Minibinder substitutions against a clostridial pseudaminic acid biosynthesis N-acetyl transferase

The starting design was a 77-residue minibinder with two helices and a long C-terminal loop, modelled against a pseudaminic acid biosynthesis N-acetyl transferase from Clostridia.

Target sequence: MFDIELLIDDIRLSSVEKEDVQIIKDWMQEEMNSKNSELWTDISELDDRFLEYYMSENEFFLKVIKNNKLVGILKGRVEFKKPNDVFIGCFILDCNLRGEGLGSRILLETIKYFEKNFGIYNFYTSIIDGSKEAIKFWTKNSFVLHRISRNFFNIKGKERDMLIFKRLEKSQC

Starting binder: MRRRRRRRRLSGEEAARDAAFRSVAQRIAAAGGVQDVDTSDMTPLERRYYEKMLKYDPDLKIEPGSYANRDFDEYPQ

Modelled complex:
């Protein structure tokens, strides 16, 4: 696992441990049941997948803790290639905490962490086409459509595109 | 729900790490547990992964075939 620990005011991001897995599964299931977006996350594979994440040197899987309570997860992959990049595969924040800029704050501080500590300036994410809230969030944070992988998903008999977004660099002079 | 057929290309180093992970997982499955694995013919990379899995769970058991075919279609090239 690519280990990260980051403190953002009263919010702590840290690598998920084996003991956290059941808590995260329960939280994710409850979060998905309270929303109509559960189709985008597959919790059932997490037990089998966690050993893979733990063993991977390039994947990060972070718990987001606020006031000693799990309020989110942030998963992705670091690619040490030319150029180095980070792919953010999953970012879920407690629905009761949305709309106050917290998600953007966490994302931007995570990006700063990679820029400062690893010299990584290329950031990507993927969005299922039709997810208006996700498109709005990532666009607000300077991610723009980079590539489309057409008919990548098949969800309940409907084919959906994968939209790959890339962050615009702001520090180029 | 996700398509598992579209896999990103692995770099040479990633391919070697993936192969080592799968090799060690297969050995654990065949032995019936991480404690019963014969490590005498492991490569250095396989031994590193074995030791990390042992630290992860000293009683680790892996079902046969669980990691034999890993599709990684979540990330772009």
């Amino acid at each position: 696992m690519f280990d990260i620990e980051l403190l953002i005011d009263d919010i702590r991001l840290s690598s998920v441990e084996k003991e956290d897995v059941q808590i995260i599964k329960d939280w994710m299931q409850e979060e998905m049941n309270s929303k109509n977006s559960e189709l985008w996350t597959d919790i059932s594979e997490l037990d089998d997948r966690f050993l893979e994440y733990y063993m991977s040197e390039n994947e990060f899987f972070l718990k987001v803790i606020k006031n000693n309570k799990l309020v989110g997860i942030l998963k992705g992959r670091v690619e040490f290639k030319k150029p180095n990049d980070v792919f953010i595969g999953c970012f879920i924040l407690d629905c009761n905490l949305r709309g106050e800029g917290l998600g953007s704050r966490i994302l931007l501080e995570t990006i700063k962490y990679f820029e400062k500590n690893f010299g990584i300036y290329n950031f990507y994410t993927s969005i299922i086409d039709g997810s208006k809230e996700a498109i709005k969030f990532w666009t607000k944070n300077s991610f723009v459509l980079h590539r489309i992988s057409r008919n990548f998903f098949n969800i309940k008999g409907k084919e959906r595109d994968m939209l790959i977004f890339k962050r615009l660099e702001k520090s180029q002079c | 729900m996700r398509r598992r057929r579209r896999r990103r290309r692995l770099s040479g180093e990633e391919a070697a790490r993936d192969a080592a992970f799968r090799s060690v997982a297969q050995r654990i499955a065949a032995a019936g547990g991480v404690q019963d694995v014969d490590t005498s013919d492991m490569t250095p990379l396989e031994r590193r992964y074995y030791e990390k899995m042992l630290k992860y769970d000293p009683d680790l058991k892996i079902e046969p075939g669980s990691y034999a075919n890993r599709d990684f279609d979540e990330y772009p090239q």

The binder's helices lay against the target helix carrying Leu51, Glu52, Tyr54 and Met55. Its arginine-rich N-terminus and its C-terminal loop both reached the strands bearing the target's Arg77 and Phe152. All structures here were computed, and every verdict on binding came from them rather than from measurement. Each round altered the baseline, the best design up to that point.

The first round put tyrosine in place of the binder's Arg3, which had a salt bridge to the target's Glu159. With this substitution, predicted binding held about steady. The tyrosine lay against the target's Phe152 and Phe153, perhaps trading the ion pair for aromatic contact of similar worth. The baseline was unchanged.

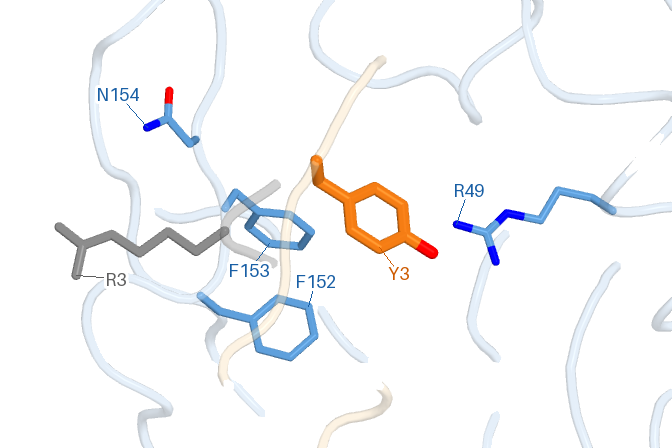
Tyrosine in place of Arg3 near target Phe152 and Phe153, with the old side chain gray, the new one orange and target residues blue. Dashes in these pictures mark polar contacts in a single prediction; some don't hold up in repeat predictions, and the text doesn't count them.

Round two put threonine in place of Asp57 and tyrosine in place of Ile62, loop residues that only grazed the target's Lys18 and Leu51, respectively. Due to the pair, the modelled interaction was severely undermined. The variant could not be placed reliably on the target, so contacts offered no explanation, and it was dropped.

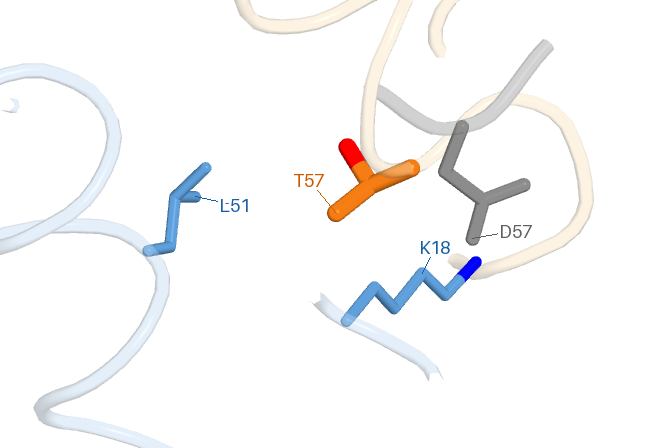
Threonine in place of Asp57, overlaid on the earlier pose with target Lys18 and Leu51.

Round three tried methionine in place of Leu60, which made only glancing contact with the target's Leu51. The methionine variant roughly kept its predicted affinity. The pose shifted and the longer side chain settled against Leu51, but this was not enough to displace the baseline.

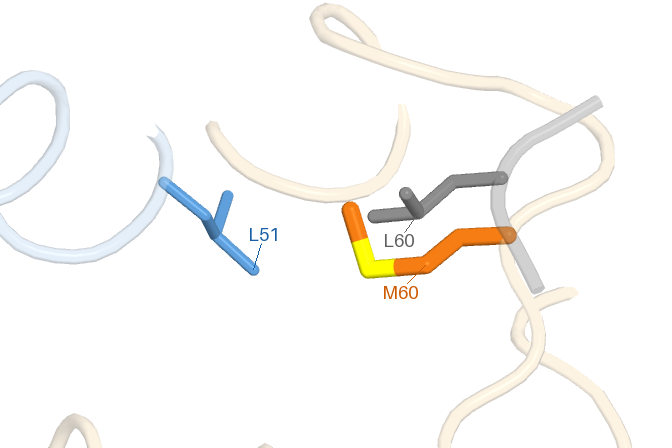
Methionine in place of Leu60, with target Leu51.

Round four put threonine in place of Tyr75, whose ring rested on the target's Arg77 and Phe87. With threonine, computed binding stayed about level, and the baseline stood. In a shifted pose, the threonine touched and hydrogen-bonded to that arginine, suggesting that the ring had contributed little there that could not be replaced.

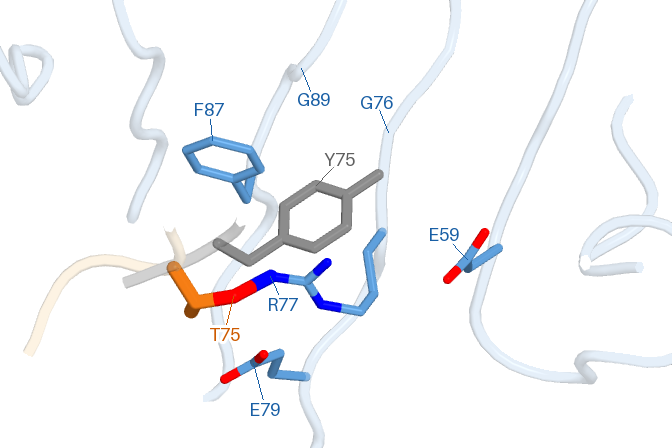
Threonine in place of Tyr75, with target Arg77, Glu79 and Phe87.

Round five combined lysine in place of Tyr49, which leaned on the target's Met55, with phenylalanine in place of Tyr75, the ring on the target's Arg77 and Phe87. Due to these substitutions, the predicted interaction was reinforced, and both entered the baseline. The lysine still touched Met55, hydrogen-bonded to its backbone and formed a salt bridge with the target's Glu57. The pose shifted, bringing the phenylalanine against the target's Met28, Trp40 and Leu46, while the binder's Gln77 gained a hydrogen bond to the backbone of target Phe91. Charge pairing and nonpolar burial were both plausible causes, and neither was tested alone.

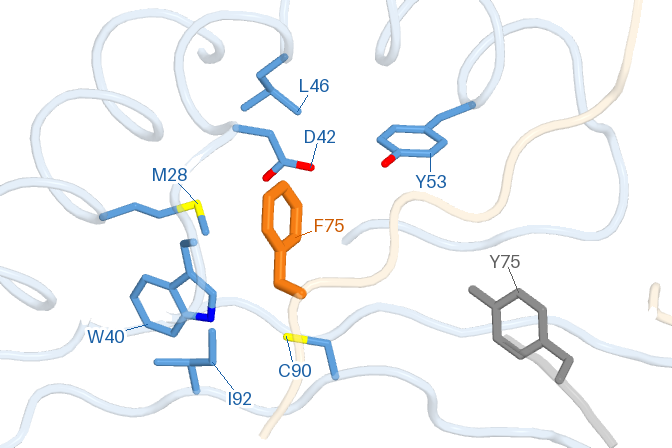
Phenylalanine in place of Tyr75, with target Met28, Trp40 and Leu46.

Round six put glutamate in place of the binder's terminal Gln77, which hydrogen-bonded to the target's Thr125 and the backbones of Phe91, Ser126 and Ile128, and touched Trp138. The glutamate variant lost predicted affinity and was discarded. The pose moved, and those contacts gave way to a backbone hydrogen bond with the target's Arg147. Glutamate has glutamine's shape, but its charge and lack of a side-chain hydrogen-bond donor probably suited the site poorly.

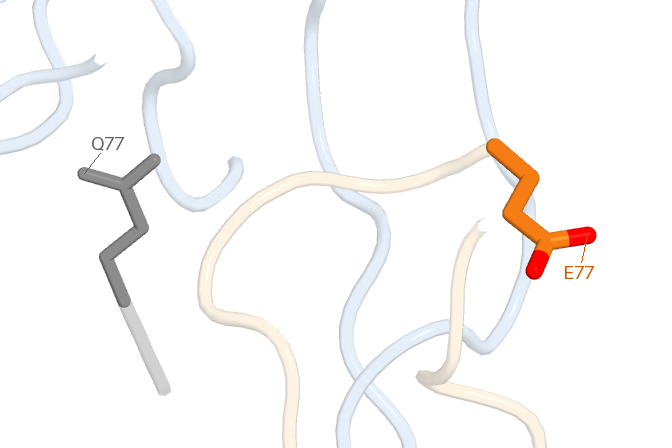
Glutamate in place of Gln77, with no target residue near enough to draw.

Round seven tried lysine in place of Tyr67, which lay on the target's Leu51 and Glu52 and hydrogen-bonded to the backbone of Asp48. With lysine, predicted binding weakened sharply, so tyrosine stayed. The lysine merely brushed Glu52. An opposite charge was apparently a poor exchange for a ring that both covered the helix and offered a hydroxyl.

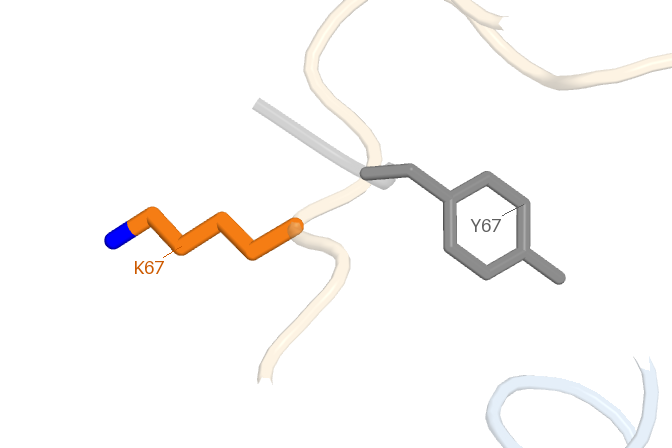
Lysine in place of Tyr67, with the old binder overlaid on the new pose.

Round eight put tyrosine in place of Phe21, which sat on the target's Glu52 and Met55, and valine in place of Asp71, which scarcely reached Glu52. Due to the two together, the computed interaction was badly undermined, and neither was kept. The tyrosine retained the old contacts and added target Leu51, and the valine met target Arg49. However, the pose shifted, and the binder's Lys49 and Tyr56 lost hydrogen bonds to the target. The cost could not be assigned to either substitution.

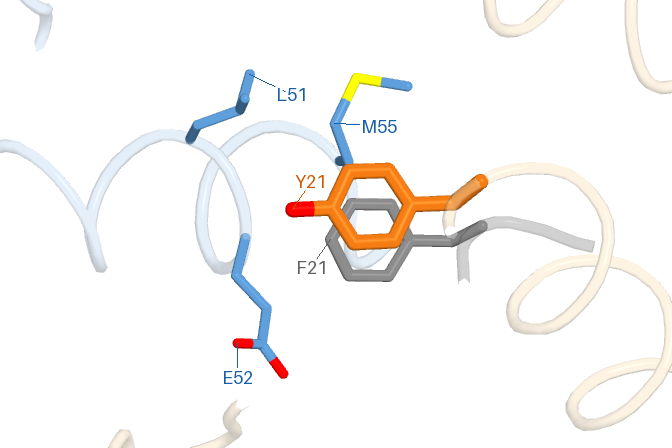
Tyrosine in place of Phe21, with target Leu51, Glu52 and Met55.

Round nine put glutamate in place of Arg8, which formed salt bridges with the target's Glu59 and Glu79 and lay against its Arg77. It also put leucine in place of Phe21, the ring on target Glu52 and Met55. This variant lost much of its predicted affinity and was set aside. The new glutamate faced the like charge of Glu79, and the leucine reached only Met55. Repulsion and reduced coverage of the helix may both have contributed.

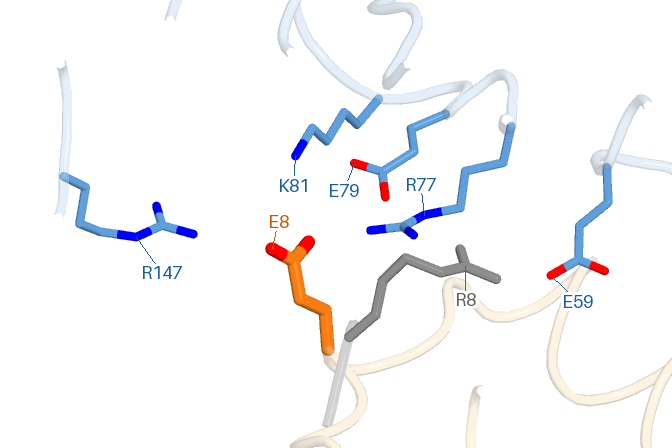
Glutamate in place of Arg8, with target Glu59, Arg77 and Glu79.

Round ten tried tryptophan in place of Phe75, which touched the target's Met28, Trp40 and Leu46. With tryptophan, predicted binding improved, and the variant became the baseline. The indole left Trp40 but kept Met28 and Leu46, reached the target's Phe61, Ile73, Lys75 and Cys90, and both touched and hydrogen-bonded to its Tyr53. The larger ring probably filled this mostly nonpolar pocket better, while its NH offered a donor that phenylalanine lacks.

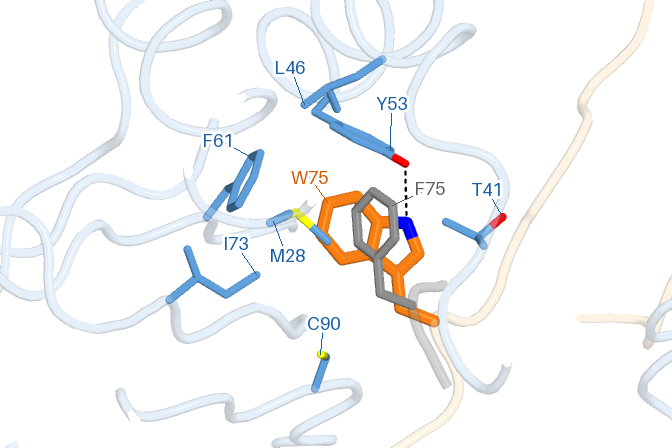
Tryptophan in place of Phe75, with target Met28, Leu46, Tyr53, Phe61, Ile73 and Cys90.

Round eleven put tyrosine in place of Asp73, a salt-bridge partner of the target's Arg49. Due to this substitution, the modelled interaction was undermined, and aspartate was retained. The ring rested on the arginine without pairing its charge, and the binder's Trp75 lost its packing against target Tyr53. Either loss could have accounted for the decline.

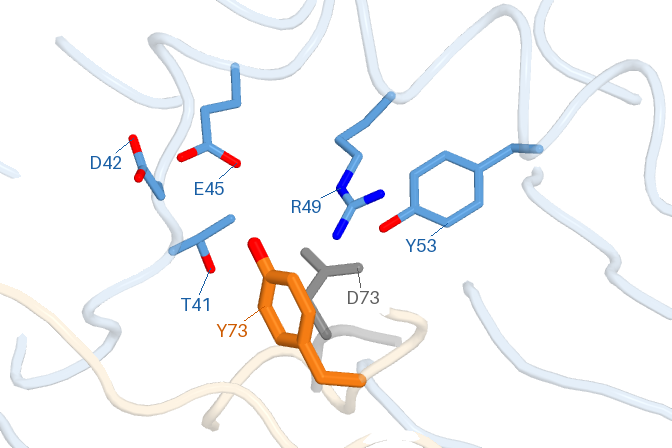
Tyrosine in place of Asp73, with target Glu45, Arg49 and Tyr53.

Round twelve tried phenylalanine in place of Arg6, which lay on the target's Phe152, close to the like charge of its Arg77. The phenylalanine variant kept about the same predicted affinity and was not adopted. It also rested on Phe152, so removing the nearby positive charge seemed to matter little.

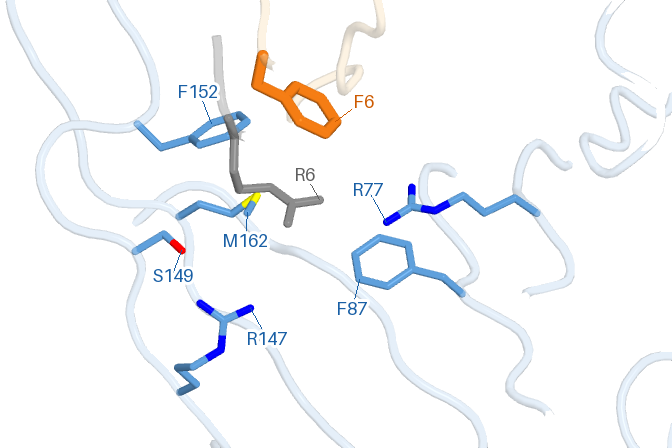
Phenylalanine in place of Arg6, with target Arg77 and Phe152.

Round thirteen put methionine in place of Gln77, whose hydrogen bonds reached the target's Phe91, Thr125, Ser126, Ile128 and now Ser131. With methionine, computed binding weakened, and glutamine stayed. The methionine made only nonpolar contact, with the target's Cys90 and Ile92, and the binder's Trp75 lost its hydrogen bond to target Tyr53. As with glutamate, the missing amide was the likely cause.

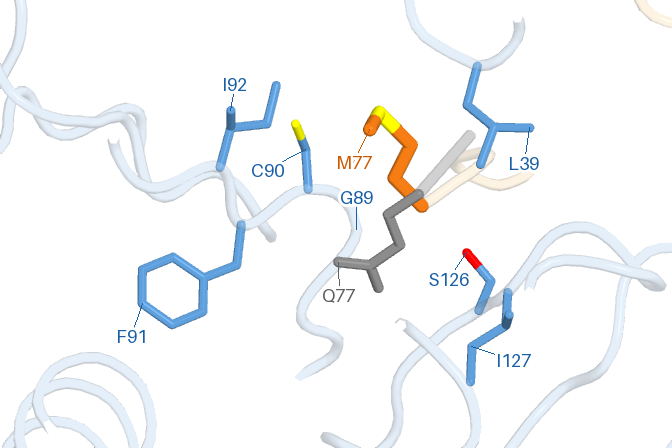
Methionine in place of Gln77, with target Cys90, Phe91, Ile92 and Ser126.

Round fourteen tried phenylalanine in place of Tyr56, which nestled among the target's Lys18, Phe50, Leu51 and Tyr54. The predicted interaction was essentially undisturbed by the substitution, and the baseline stood. Phenylalanine kept the same neighbors, suggesting that the hydroxyl was dispensable.

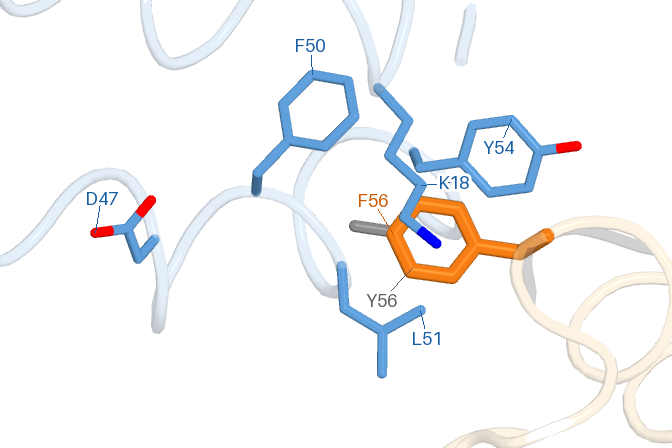
Phenylalanine in place of Tyr56, with target Lys18, Phe50, Leu51 and Tyr54.

Round fifteen put valine in place of the binder's Met1, which by then had no consistent contact with the target. The valine variant had much the same predicted affinity and was not carried forward. It touched the target's Leu39 and Ile155, but contacts from a probably mobile chain end seemed to count for little.

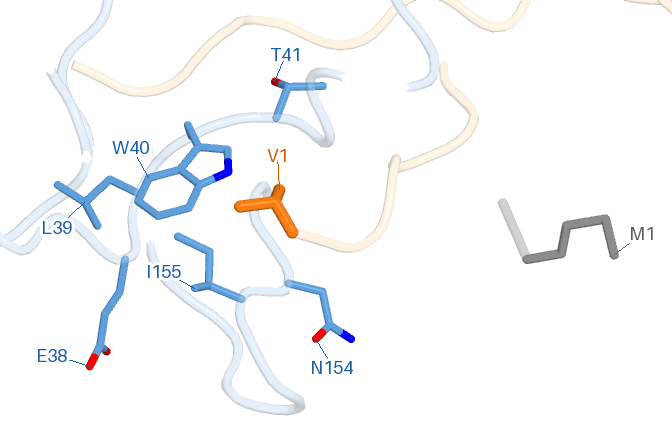
Valine in place of Met1, with target Leu39 and Ile155.

Round sixteen paired tyrosine in place of Phe21, still on the target's Glu52 and Met55, with leucine in place of Pro76, which sat among the target's Leu39, Trp40, Ile128 and Phe153. With both, predicted binding weakened greatly, and the baseline was kept. The tyrosine held the old contacts, but the pose shifted and the leucine moved to target Phe87. Proline may have held the tail in shape, though tyrosine at 21 had appeared in another steep decline and could not be ruled out.

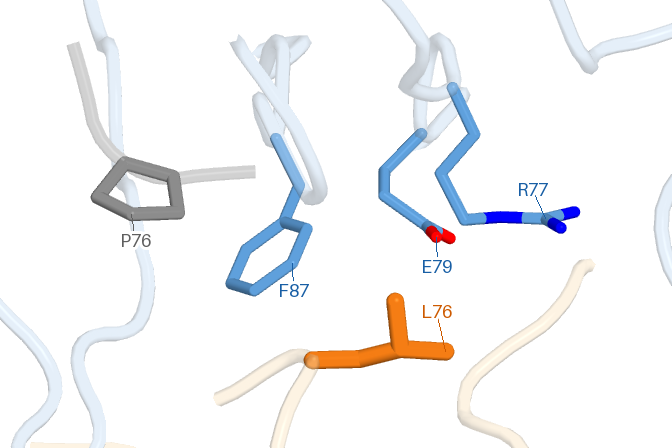
Leucine in place of Pro76, with target Arg77, Glu79 and Phe87.

Round seventeen put asparagine in place of Arg4, which had no lasting target contact, and tyrosine in place of Gln77, with its hydrogen bonds around the target's Thr125. Due to the pair, the computed interaction was undermined, and both were dropped. In a shifted pose, the asparagine made a backbone hydrogen bond with target Phe152, while the tyrosine found no stable partner. Given the earlier results at 77, losing glutamine was the likelier cause.

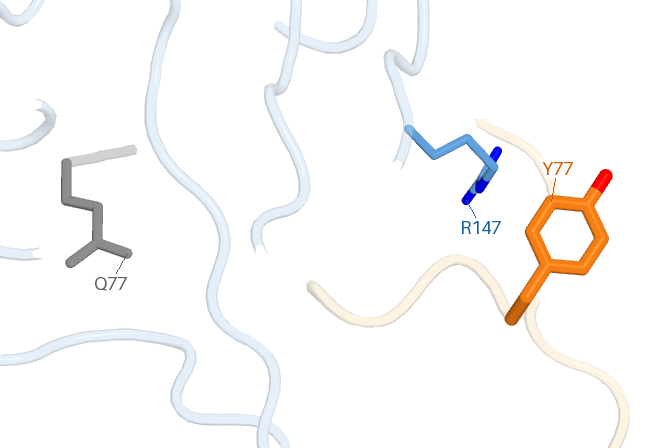
Tyrosine in place of Gln77, with target Arg147.

Round eighteen tried aspartate in place of Glu14, which hydrogen-bonded to the target's Asn58. The aspartate variant roughly kept its predicted affinity, leaving the baseline unchanged. The shorter acid made the same bond, so side-chain length seemed unimportant here.

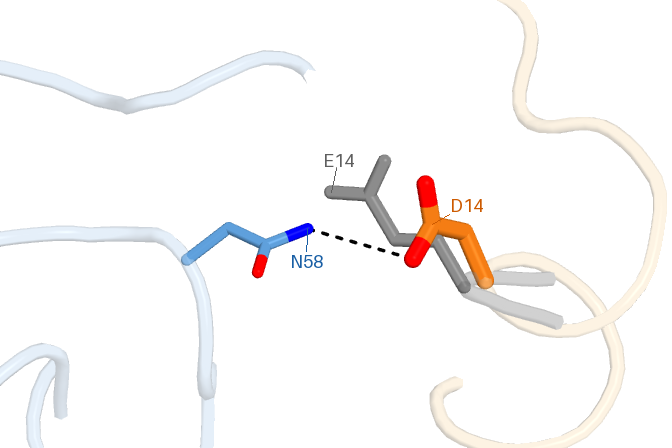
Aspartate in place of Glu14, with target Asn58.

The best design overall came from round ten and carried lysine in place of Tyr49 and tryptophan in place of Tyr75. It was predicted to bind far better than the starting design, with a confidently modelled interface.

Final binder: MRRRRRRRRLSGEEAARDAAFRSVAQRIAAAGGVQDVDTSDMTPLERRKYEKMLKYDPDLKIEPGSYANRDFDEWPQ

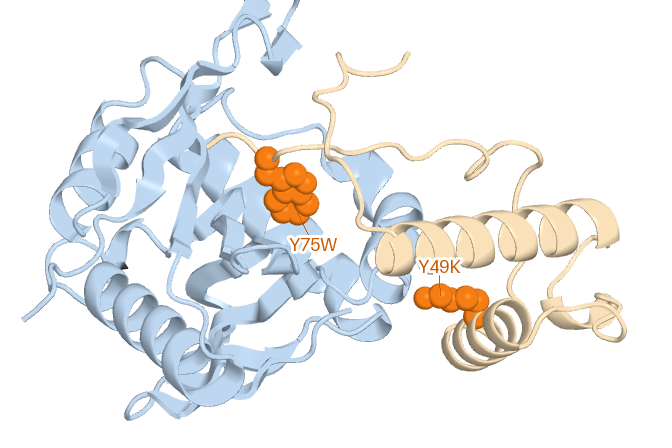
The whole final complex, with the target pale blue, the binder pale orange and side chains that differ from the start as orange spheres.

The predictions favored a binder anchored by its C-terminal tail. Position 75 did best with tryptophan, a large ring with a hydrogen-bond donor, in the target's pocket around Met28, Leu46, Tyr53 and Phe61. Position 77 favored glutamine's neutral amide near the target's Phe91 and Thr125, and acidic, nonpolar and aromatic replacements all fared worse. Proline at 76 was worth keeping, on less direct evidence.

Along the target's Leu51 to Met55 stretch, the models favored tyrosine over lysine at binder position 67 and accepted either tyrosine or phenylalanine at 56. Phenylalanine remained the safer choice at 21, although it was never changed alone. Complementary charges also appeared useful: binder Asp73 with target Arg49 and, judging from paired substitutions, binder Lys49 with target Glu57 and binder Arg8 with target Glu59 and Glu79.

The substitutions tried at binder positions 1, 3, 6, 14 and 60 made little predicted difference. The changes to avoid were those that displaced the tail, stripped a ring from the target helix or put an acid beside the target's glutamates, along with the unexplained pairing of threonine at 57 and tyrosine at 62.